A phenylalanine on a loop of peptidyl-prolyl cis-trans isomerase C offered a conspicuous hydrophobic handle to the antibody Fv studied here. All structures and binding outcomes below are computational predictions, not measurements.

Target sequence: MFGWNKKKKTASARHILVSDREQCEALKAVIEAGADFAEVAKQHSTCPSGKNGGDLGSFRERQMVKEFNDVVFSAELHKVHGPVKTQFGYHLIEITERSTDK

Starting Fv: VH: EVQLQQSGTVLARPGTSVKMSCKASGYTFTMYYMHWVKQRPGQGLEWIGSIEEGTGEANYKQKFKGKAKLTAVTSASTAYMEVNSLTNEDSAVYYCTRSYFLGTKFYWGQGTLVTVSA VL: DIQMTQTTSSLSASLGDRVTIGCRASQDISNNLNWYQQKPDGAVRLLIYYADDLGSGVPSRFSGSGSGTHFSLTISNLEQEDIGTYFCHQNYNYPLTFGSGTKLEIK

Modelled complex:
């Protein structure tokens, strides 16, 4: 059987990146207690996306490294997930939109 | 579809410096990394370092700290690498390769040949 | 540092053959592995990303497999244009590292 390709999902997400795991956990707790995710990103994220509230826009499945990809494409939308470890540090991730396989 | 155009061949004397460029075609948005890779004749690929194009923050392999300097001019979609205190060991092809932040895909330039000879 | 090992340094094969090139990581890198083809003129092309996804415009006769520490690249139905050197590359942690390469020659 030749040439079958599964259509890849797409998702939109925002994130906060910090270098310290304990700081990441503290920021998660503050957001869960009601702090605005975008403001926490602007104040604390070391990623340039922090200036836009952590917005990463839309991307396809497997476009990002596995550790980030797995959270975005499996975890609950509109919830803060993390800490997620990557080569850049520790992430808090919120999925804002996700397509489904047709 | 990103195309990377690297600067031309350099013939250099020992003890001097070389600065090479890597220009990305199309609009460059923040969140991209330019990586630099060294390949000596008949040998494999060795990562030198990476620079975030929007911020200019760079990470280097330890042996290249102080030896290579990475810079970027975001408005020109161009990254640079300067290699100082050249020796014969610096004779190599130098590639730039570009990825998105956290990205899995890497796009390669054509390489810049640097030959160091007395 | 994560060491990437390609134990086969060169292969010689015939047109139409199927070859498999192996790559081993010194620690678990999950699926954060790419394969590149370097043509004899030095041009480098992404073949496989995420261990088993094809790069844009790459013929389906190329395939990748594996996860964790053991990976392979398979080339089916070899063509003359497949001459070159094949490198694996981990994008899991800095410093980024490459296998030593496997040179493919067509007889």
């Amino acid at each position: 059987m030749f040439g079958w390709n599964k259509k890849k999902k797409t998702a939109s997400a925002r994130h906060i990146l910090v270098s310290d795991r304990e700081q990441c956990e503290a920021l998660k707790a503050v957001i869960e207690a009601g702090a605005d995710f975008a403001e926490v990103a602007k104040q604390h994220s070391t990623c340039p996306s922090g200036k836009n509230g952590g917005d990463l826009g839309s991307f396809r499945e497997r476009q990002m490294v596995k550790e980030f990809n797995d959270v975005v494409f499996s975890a609950e939308l509109h919830k803060v997930h993390g800490p997620v470890k990557t080569q850049f540090g520790y992430h808090l991730i919120e999925i804002t939109e996700r397509s489904t396989d047709k | 579809e990103v195309q990377l155009q690297q600067s031309g061949t350099v013939l250099a004397r020992p003890g001097t410096s070389v600065k090479m460029s890597c220009k990305a075609s199309g609009y460059t948005f923040t969140m991209y990394y330019m990586h630099w890779v060294k390949q000596r004749p008949g040998q494999g690929l060795e990562w030198i370092g990476s620079i975030e194009e929007g911020t200019g923050e760079a990470n280097y392999k330890q042996k290249f700290k102080g030896k290579a300097k990475l810079t970027a001019v975001t408005s020109a979609s161009t990254a640079y690498m300067e290699v100082n205190s050249l020796t014969n060991e610096d004779s190599a092809v130098y590639y730039c390769t570009r990825s998105y932040f956290l990205g899995t895909k890497f796009y390669w330039g054509q390489g810049t040949l640097v030959t160091v000879s007395a | 540092d994560i060491q990437m090992t390609q134990t086969t340094s060169s292969l010689s094969a015939s047109l139409g053959d199927r070859v498999t090139i192996g790559c081993r990581a010194s620690q678990d890198i999950s699926n954060n592995l790419n394969w590149y083809q370097q043509k004899p003129d030095g041009a480098v092309r992404l073949l496989i990303y995420y261990a088993d996804d094809l790069g844009s415009g790459v013929p389906s006769r190329f395939s990748g497999s594996g996860s964790g520490t053991h990976f392979s690249l398979t080339i089916s139905n070899l063509e003359q244009e497949d001459i070159g050197t094949y490198f694996c590359h981990q994008n899991y942690n800095y410093p980024l590292t490459f296998g030593s390469g496997t040179k493919l020659e067509i007889k």

Residues are numbered sequentially along each chain, not by an antibody scheme. That phenylalanine, target F88, lay against heavy-chain Y33, F101 and L102, while the light chain met polar target residues such as R62, K66 and E67. Each variant was built on and compared with the template, the best design up to that point.

## Variant 1

Heavy-chain T104→V with light-chain N91→S ranked worse. The threonine had hydrogen-bonded to the backbone of target R62 and Q63; valine, similar in shape but lacking a hydroxyl, kept only the backbone-to-backbone bond with Q63. Light-chain S91 retained a backbone bond to target Q87 but lost asparagine's additional bond there. Either loss could have mattered.

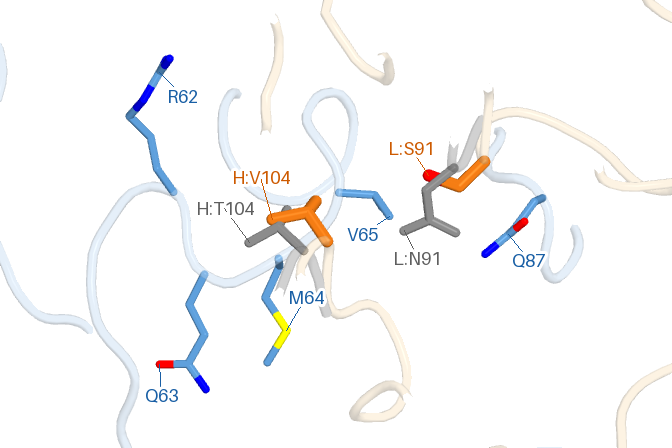
Heavy-chain T104→V and light-chain N91→S near target R62, Q63 and Q87, with old side chains gray, new ones orange and target residues blue. Dashes in these pictures mark polar contacts in a single prediction; the text goes by what most predictions agree on, which may be fewer bonds.

## Variant 2

With heavy-chain T55→V and L102→Y, predicted affinity fell sharply, and the Fv could not be placed reliably. Heavy-chain T55 had only grazed target P48, whereas L102 had nestled among target M64, F68, T86, F88 and H91. A longer, rigid ring with a polar tip may have fitted this largely hydrophobic pocket poorly.

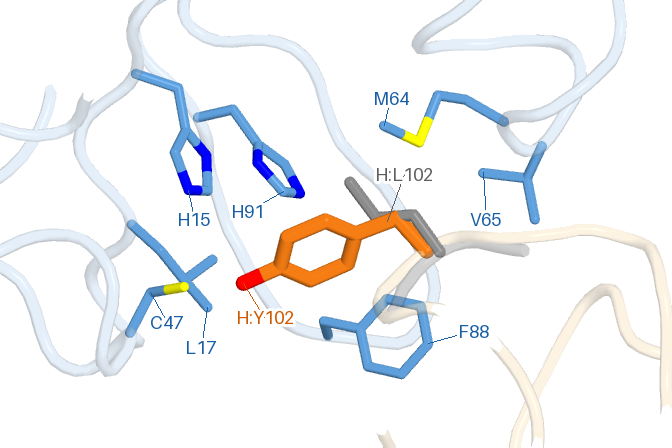
Heavy-chain L102→Y among target M64, V65, F88 and H91.

## Variant 3

Heavy-chain K105→P plus light-chain N93→D underperformed badly in silico, leaving no dependable model of the complex. The lysine had made no lasting contact and the asparagine had just brushed target Q87, so contacts did not explain this. Proline restricts the backbone and might have distorted CDR-H3.

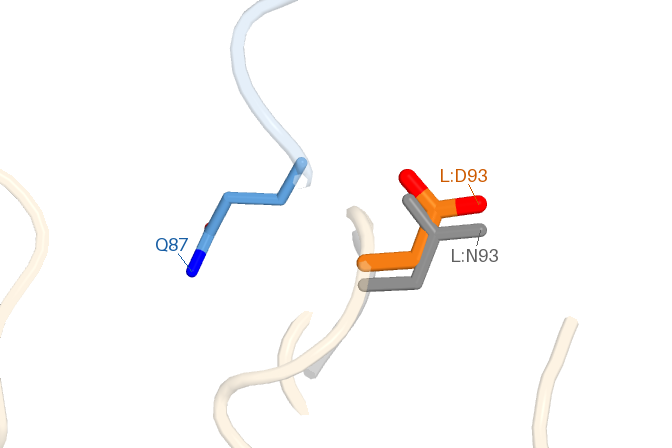
Light-chain N93→D beside target Q87.

## Variant 4

The modelled interaction weakened with heavy-chain T55→F and F101→V. Heavy-chain F101 had spanned target H15, L17, C47 and F88, but the short valine reached only C47 and P48. The new heavy-chain F55 lay against target C47, P48 and K51, yet this peripheral gain probably could not replace a ring seated deeper in the site.

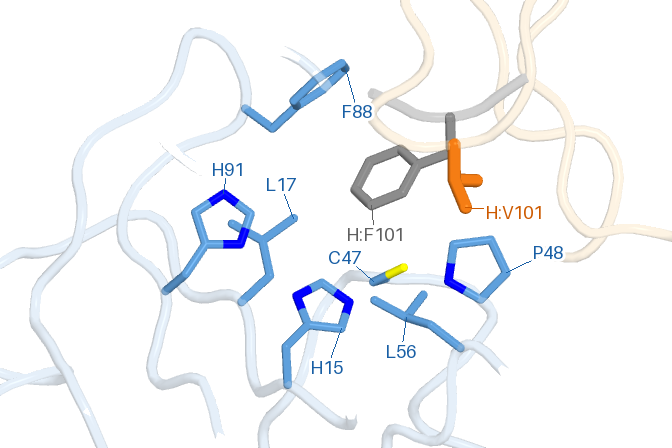
Heavy-chain F101→V near target H15, L17, C47, P48 and F88.

## Variant 5

Heavy-chain G103→A with light-chain D52→S was expected to be a much weaker binder, and its placement was uncertain. The glycine had skimmed target Q63, M64 and V65, where even a methyl group might crowd the loop. Serine also removed the charge behind the aspartate's salt bridge with target R62.

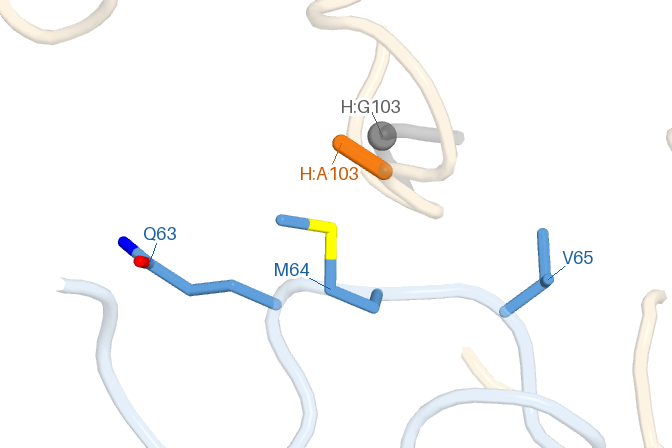
Heavy-chain G103→A beside target Q63, M64 and V65.

## Variant 6

Heavy-chain F29→S with light-chain S30→T ranked better and became the template. Neither residue at heavy-chain 29 made steady target contact. Threonine, like serine, rested on target K66 and hydrogen-bonded to E67, while light-chain N91 lost its backbone bond to target Q87. The contacts offered no clear reason for the gain.

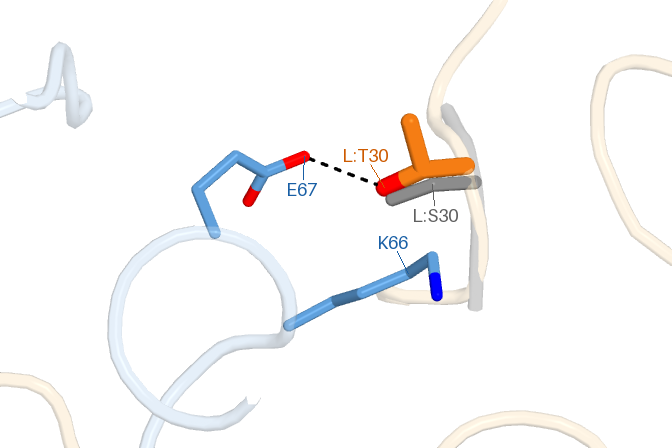
Light-chain S30→T beside target K66 and E67.

## Variant 7

Light-chain T30→W and N91→D greatly decreased predicted affinity, and no trustworthy arrangement emerged. Tryptophan replaced the small hydroxyl side chain that had bonded to target E67 with a bulky ring. Aspartate put a charge near target V65 and Q87, where shedding water may have been costly.

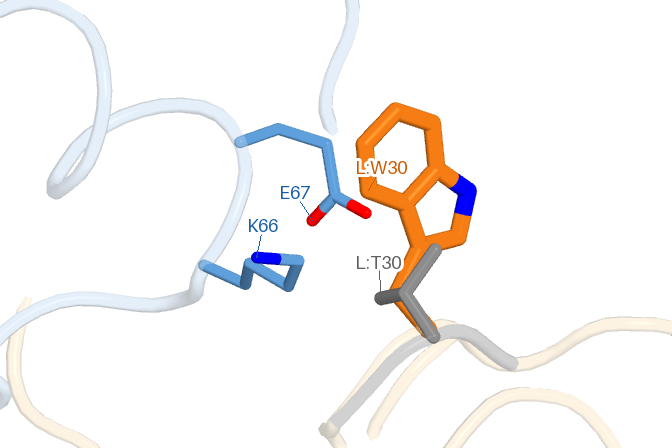
Light-chain T30→W near target K66 and E67, with the variant laid onto the earlier design's pose.

## Variant 8

Heavy-chain L102→W together with light-chain Y50→W ranked far worse. Heavy-chain W102 extended to target H15, C47 and L56 but left T86, and neighbouring heavy-chain F101 lost touch with target H15. Light-chain W50 still covered target R62, K66 and N69 but lacked tyrosine's hydrogen bond to N69. The larger rings touched more of the target, apparently at the expense of fit.

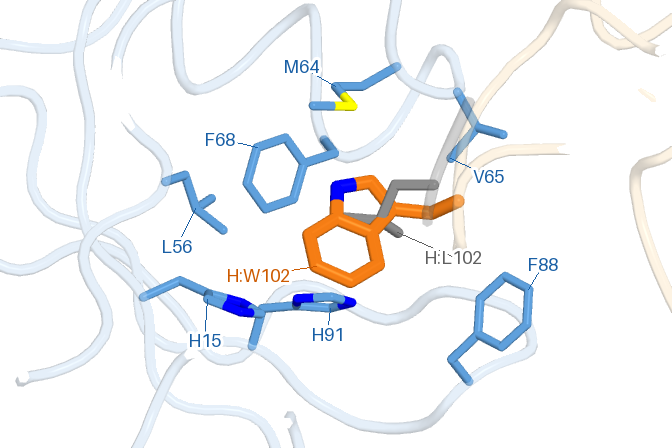
Heavy-chain L102→W among target H15, L56, M64, F68 and F88.

## Variant 9

Light-chain N32→R and Y94→R made the modelled interaction much weaker, with no reliable binding geometry. The asparagine had hydrogen-bonded to target E67 and the backbone of K66; the tyrosine had lightly touched target Q87 and F88. Arginine can pair with glutamate, but its length probably ill suited the asparagine's close-range role.

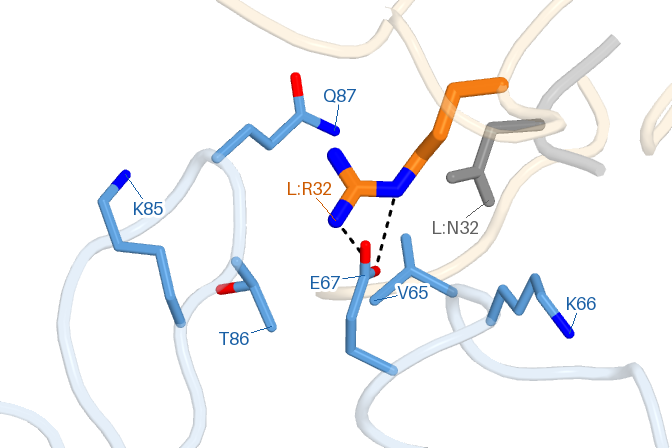
Light-chain N32→R near target V65, K66, E67 and Q87.

## Variant 10

Heavy-chain T55→V with light-chain N31→W underperformed in silico. Valine settled against target P48, and tryptophan lay on target K66 as asparagine had. Light-chain N91 even regained its backbone bond to target Q87, so the contacts left the decline unexplained.

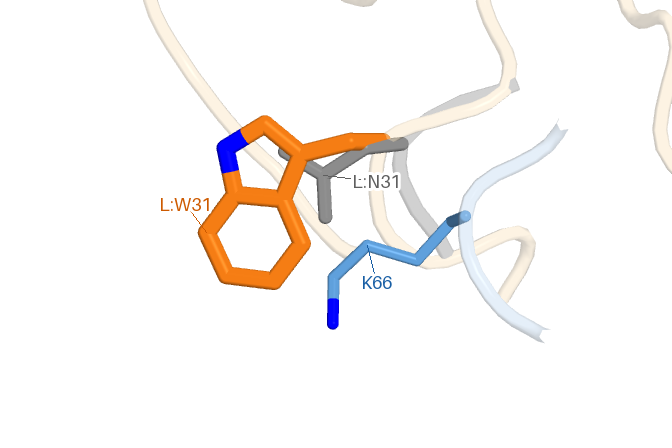
Light-chain N31→W beside target K66.

## Variant 11

Predicted affinity increased with heavy-chain Y100→K and light-chain N31→A, and both were carried forward. The tyrosine had leaned on target M64, whereas lysine only grazed Q63; alanine likewise made lighter contact with target K66. Given the tryptophan result, a small side chain may have suited light-chain 31, but neither mutation was tested alone.

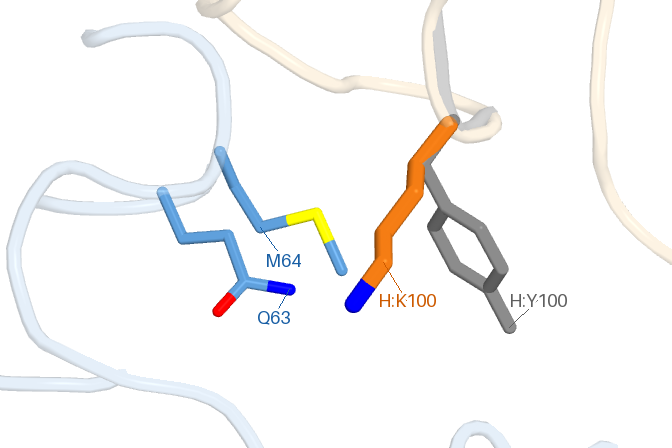
Heavy-chain Y100→K near target Q63 and M64.

## Variant 12

Heavy-chain T104→V with light-chain N91→Y ranked about level with the template, which was retained. Valine again lost the hydroxyl's bonds but stayed against target Q63, M64 and V65. Tyrosine traded a hydrogen bond to target Q87 for contact with V65. That packing may have offset the polar losses, and heavy-chain T104 appeared replaceable in this setting.

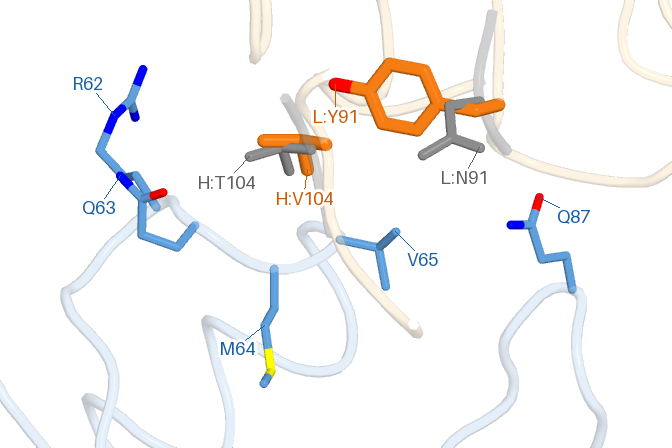
Heavy-chain T104→V and light-chain N91→Y near target Q63, M64, V65 and Q87.

## Variant 13

Heavy-chain Y33→F plus light-chain Y50→K was expected to bind far more weakly, and its position on the target was unresolved. Phenylalanine preserved the ring that had met target F88, losing only the hydroxyl. Lysine was more drastic, substituting a positive charge for the ring lying against target R62 and K66, both positive themselves.

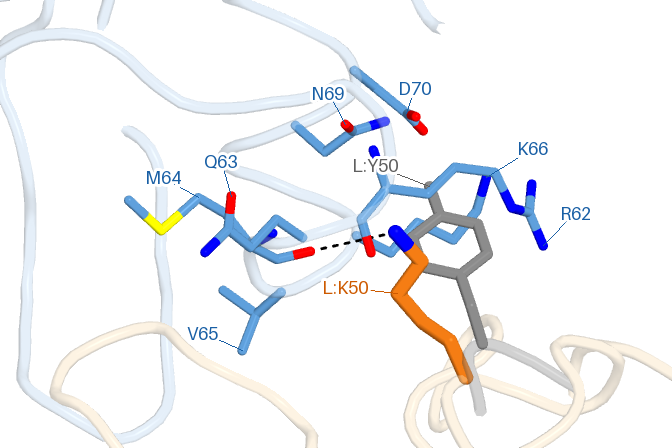
Light-chain Y50→K near target R62, K66 and N69.

## Variant 14

Heavy-chain M31→I with light-chain Y50→E ranked far worse and gave no convincing complex. The methionine had touched target C47 and P48, and isoleucine kept its hydrophobic character. Glutamate might have complemented target R62 and K66, but poor results with both charges suggested that tyrosine's flat surface and bond to target N69 mattered more.

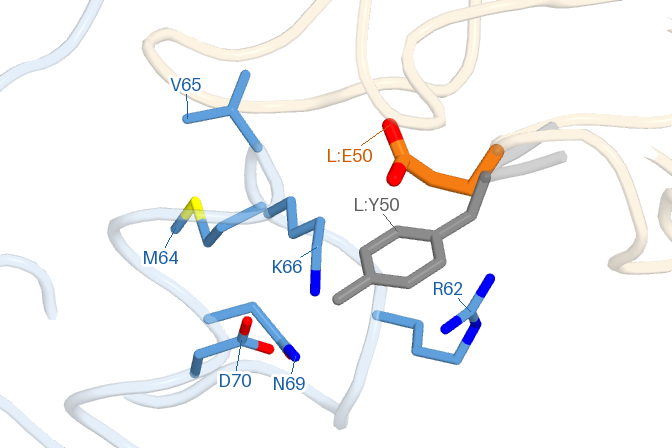
Light-chain Y50→E near target R62, K66, N69 and D70.

## Variant 15

Heavy-chain G103→T and light-chain N93→R weakened the modelled interaction greatly. Threonine pressed on target Q63, while heavy-chain L102 lost contact with target T86 and heavy-chain T104 lost its bond to the target R62 backbone, suggesting a shifted loop. The arginine, replacing a residue that had grazed target Q87, sat near the like-charged target K85.

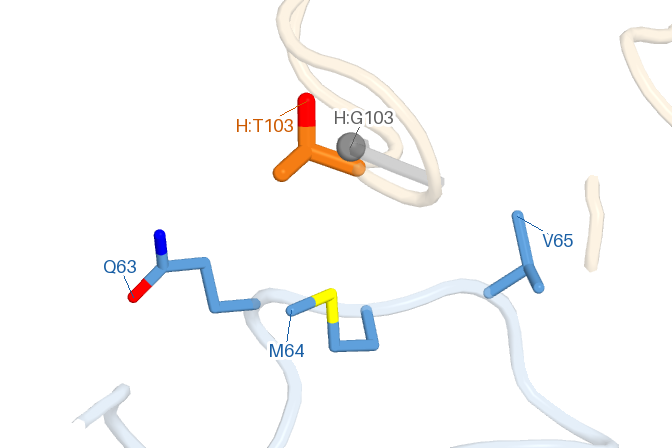
Heavy-chain G103→T beside target Q63, M64 and V65.

## Variant 16

Light-chain Y50→G, D53→K and Y92→F underperformed severely in silico, without a credible structure for the complex. Glycine removed the ring against target R62 and K66, and lysine reversed the charge that had formed salt bridges with target K8 and R62. Both seemed likelier causes than dropping the hydroxyl from light-chain Y92, which had rested on target E67.

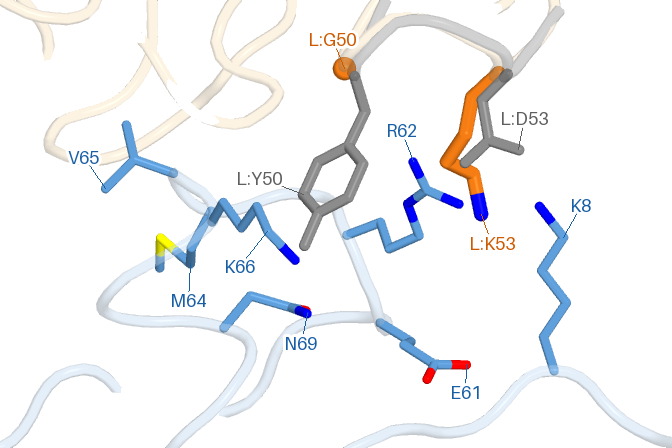
Light-chain Y50→G and D53→K near target K8, R62, K66 and N69.

## Variant 17

Heavy-chain M31→I with light-chain Y92→N and Y94→W ranked better and became the template. Isoleucine kept target P48 but gave up C47, and asparagine only brushed target E67 and Q87. Where light-chain Y94 had rested on target Q87, tryptophan also reached F88 and hydrogen-bonded to the Q87 backbone, a plausible though unisolated source of the gain. Isoleucine's presence here also pointed to light-chain Y50→E as the main liability in variant 14.

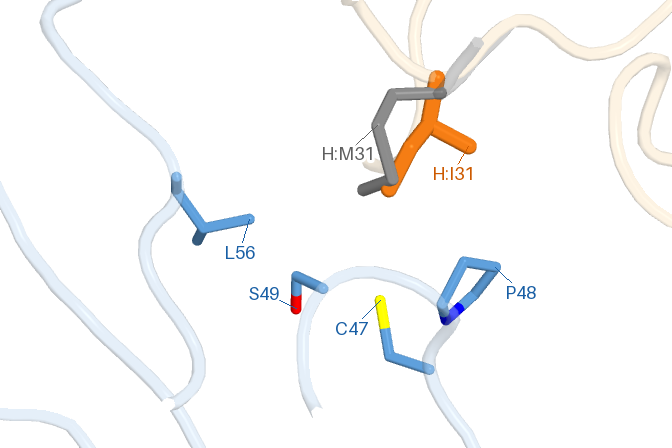
Heavy-chain M31→I near target C47, P48 and S49.

## What the predictions favor

The best design came from variant 17 and ranked far better than the start, with a confidently modelled interface. It carried heavy-chain F29→S, M31→I and Y100→K, and light-chain S30→T, N31→A, Y92→N and Y94→W.

Final Fv: VH: EVQLQQSGTVLARPGTSVKMSCKASGYTSTIYYMHWVKQRPGQGLEWIGSIEEGTGEANYKQKFKGKAKLTAVTSASTAYMEVNSLTNEDSAVYYCTRSKFLGTKFYWGQGTLVTVSA VL: DIQMTQTTSSLSASLGDRVTIGCRASQDITANLNWYQQKPDGAVRLLIYYADDLGSGVPSRFSGSGSGTHFSLTISNLEQEDIGTYFCHQNNNWPLTFGSGTKLEIK

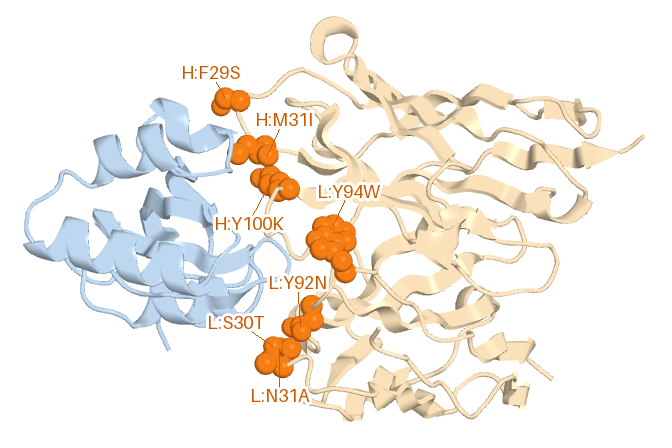
The final complex, with the target pale blue, the binder pale orange and side chains that differ from the start as orange spheres.

Because mutations came in groups, preferences at single positions remain inferences. The predictions favored a closely fitted CDR-H3: an aromatic ring at heavy-chain 101 against target H15, C47 and F88, leucine at 102 in the pocket lined by target M64, F68 and H91, and glycine at 103. Heavy-chain T104 bonded to the target backbone, although valine was tolerated alongside light-chain Y91.

On the light chain, they favored tyrosine at 50 against target R62, K66 and N69, acidic residues at 52 and 53 facing target R62 and K8, and compact hydrogen-bonding side chains at 30 and 32 for target E67. A small residue at light-chain 31 and tryptophan at 94, beside target Q87 and F88, accompanied gains.

The changes to avoid, as modelled, were shrinking heavy-chain F101, enlarging L102 or G103, putting proline at 105, replacing light-chain Y50, and adding positive charge near the target's lysines and arginine. Extra bulk or extra contact did not reliably improve predicted binding.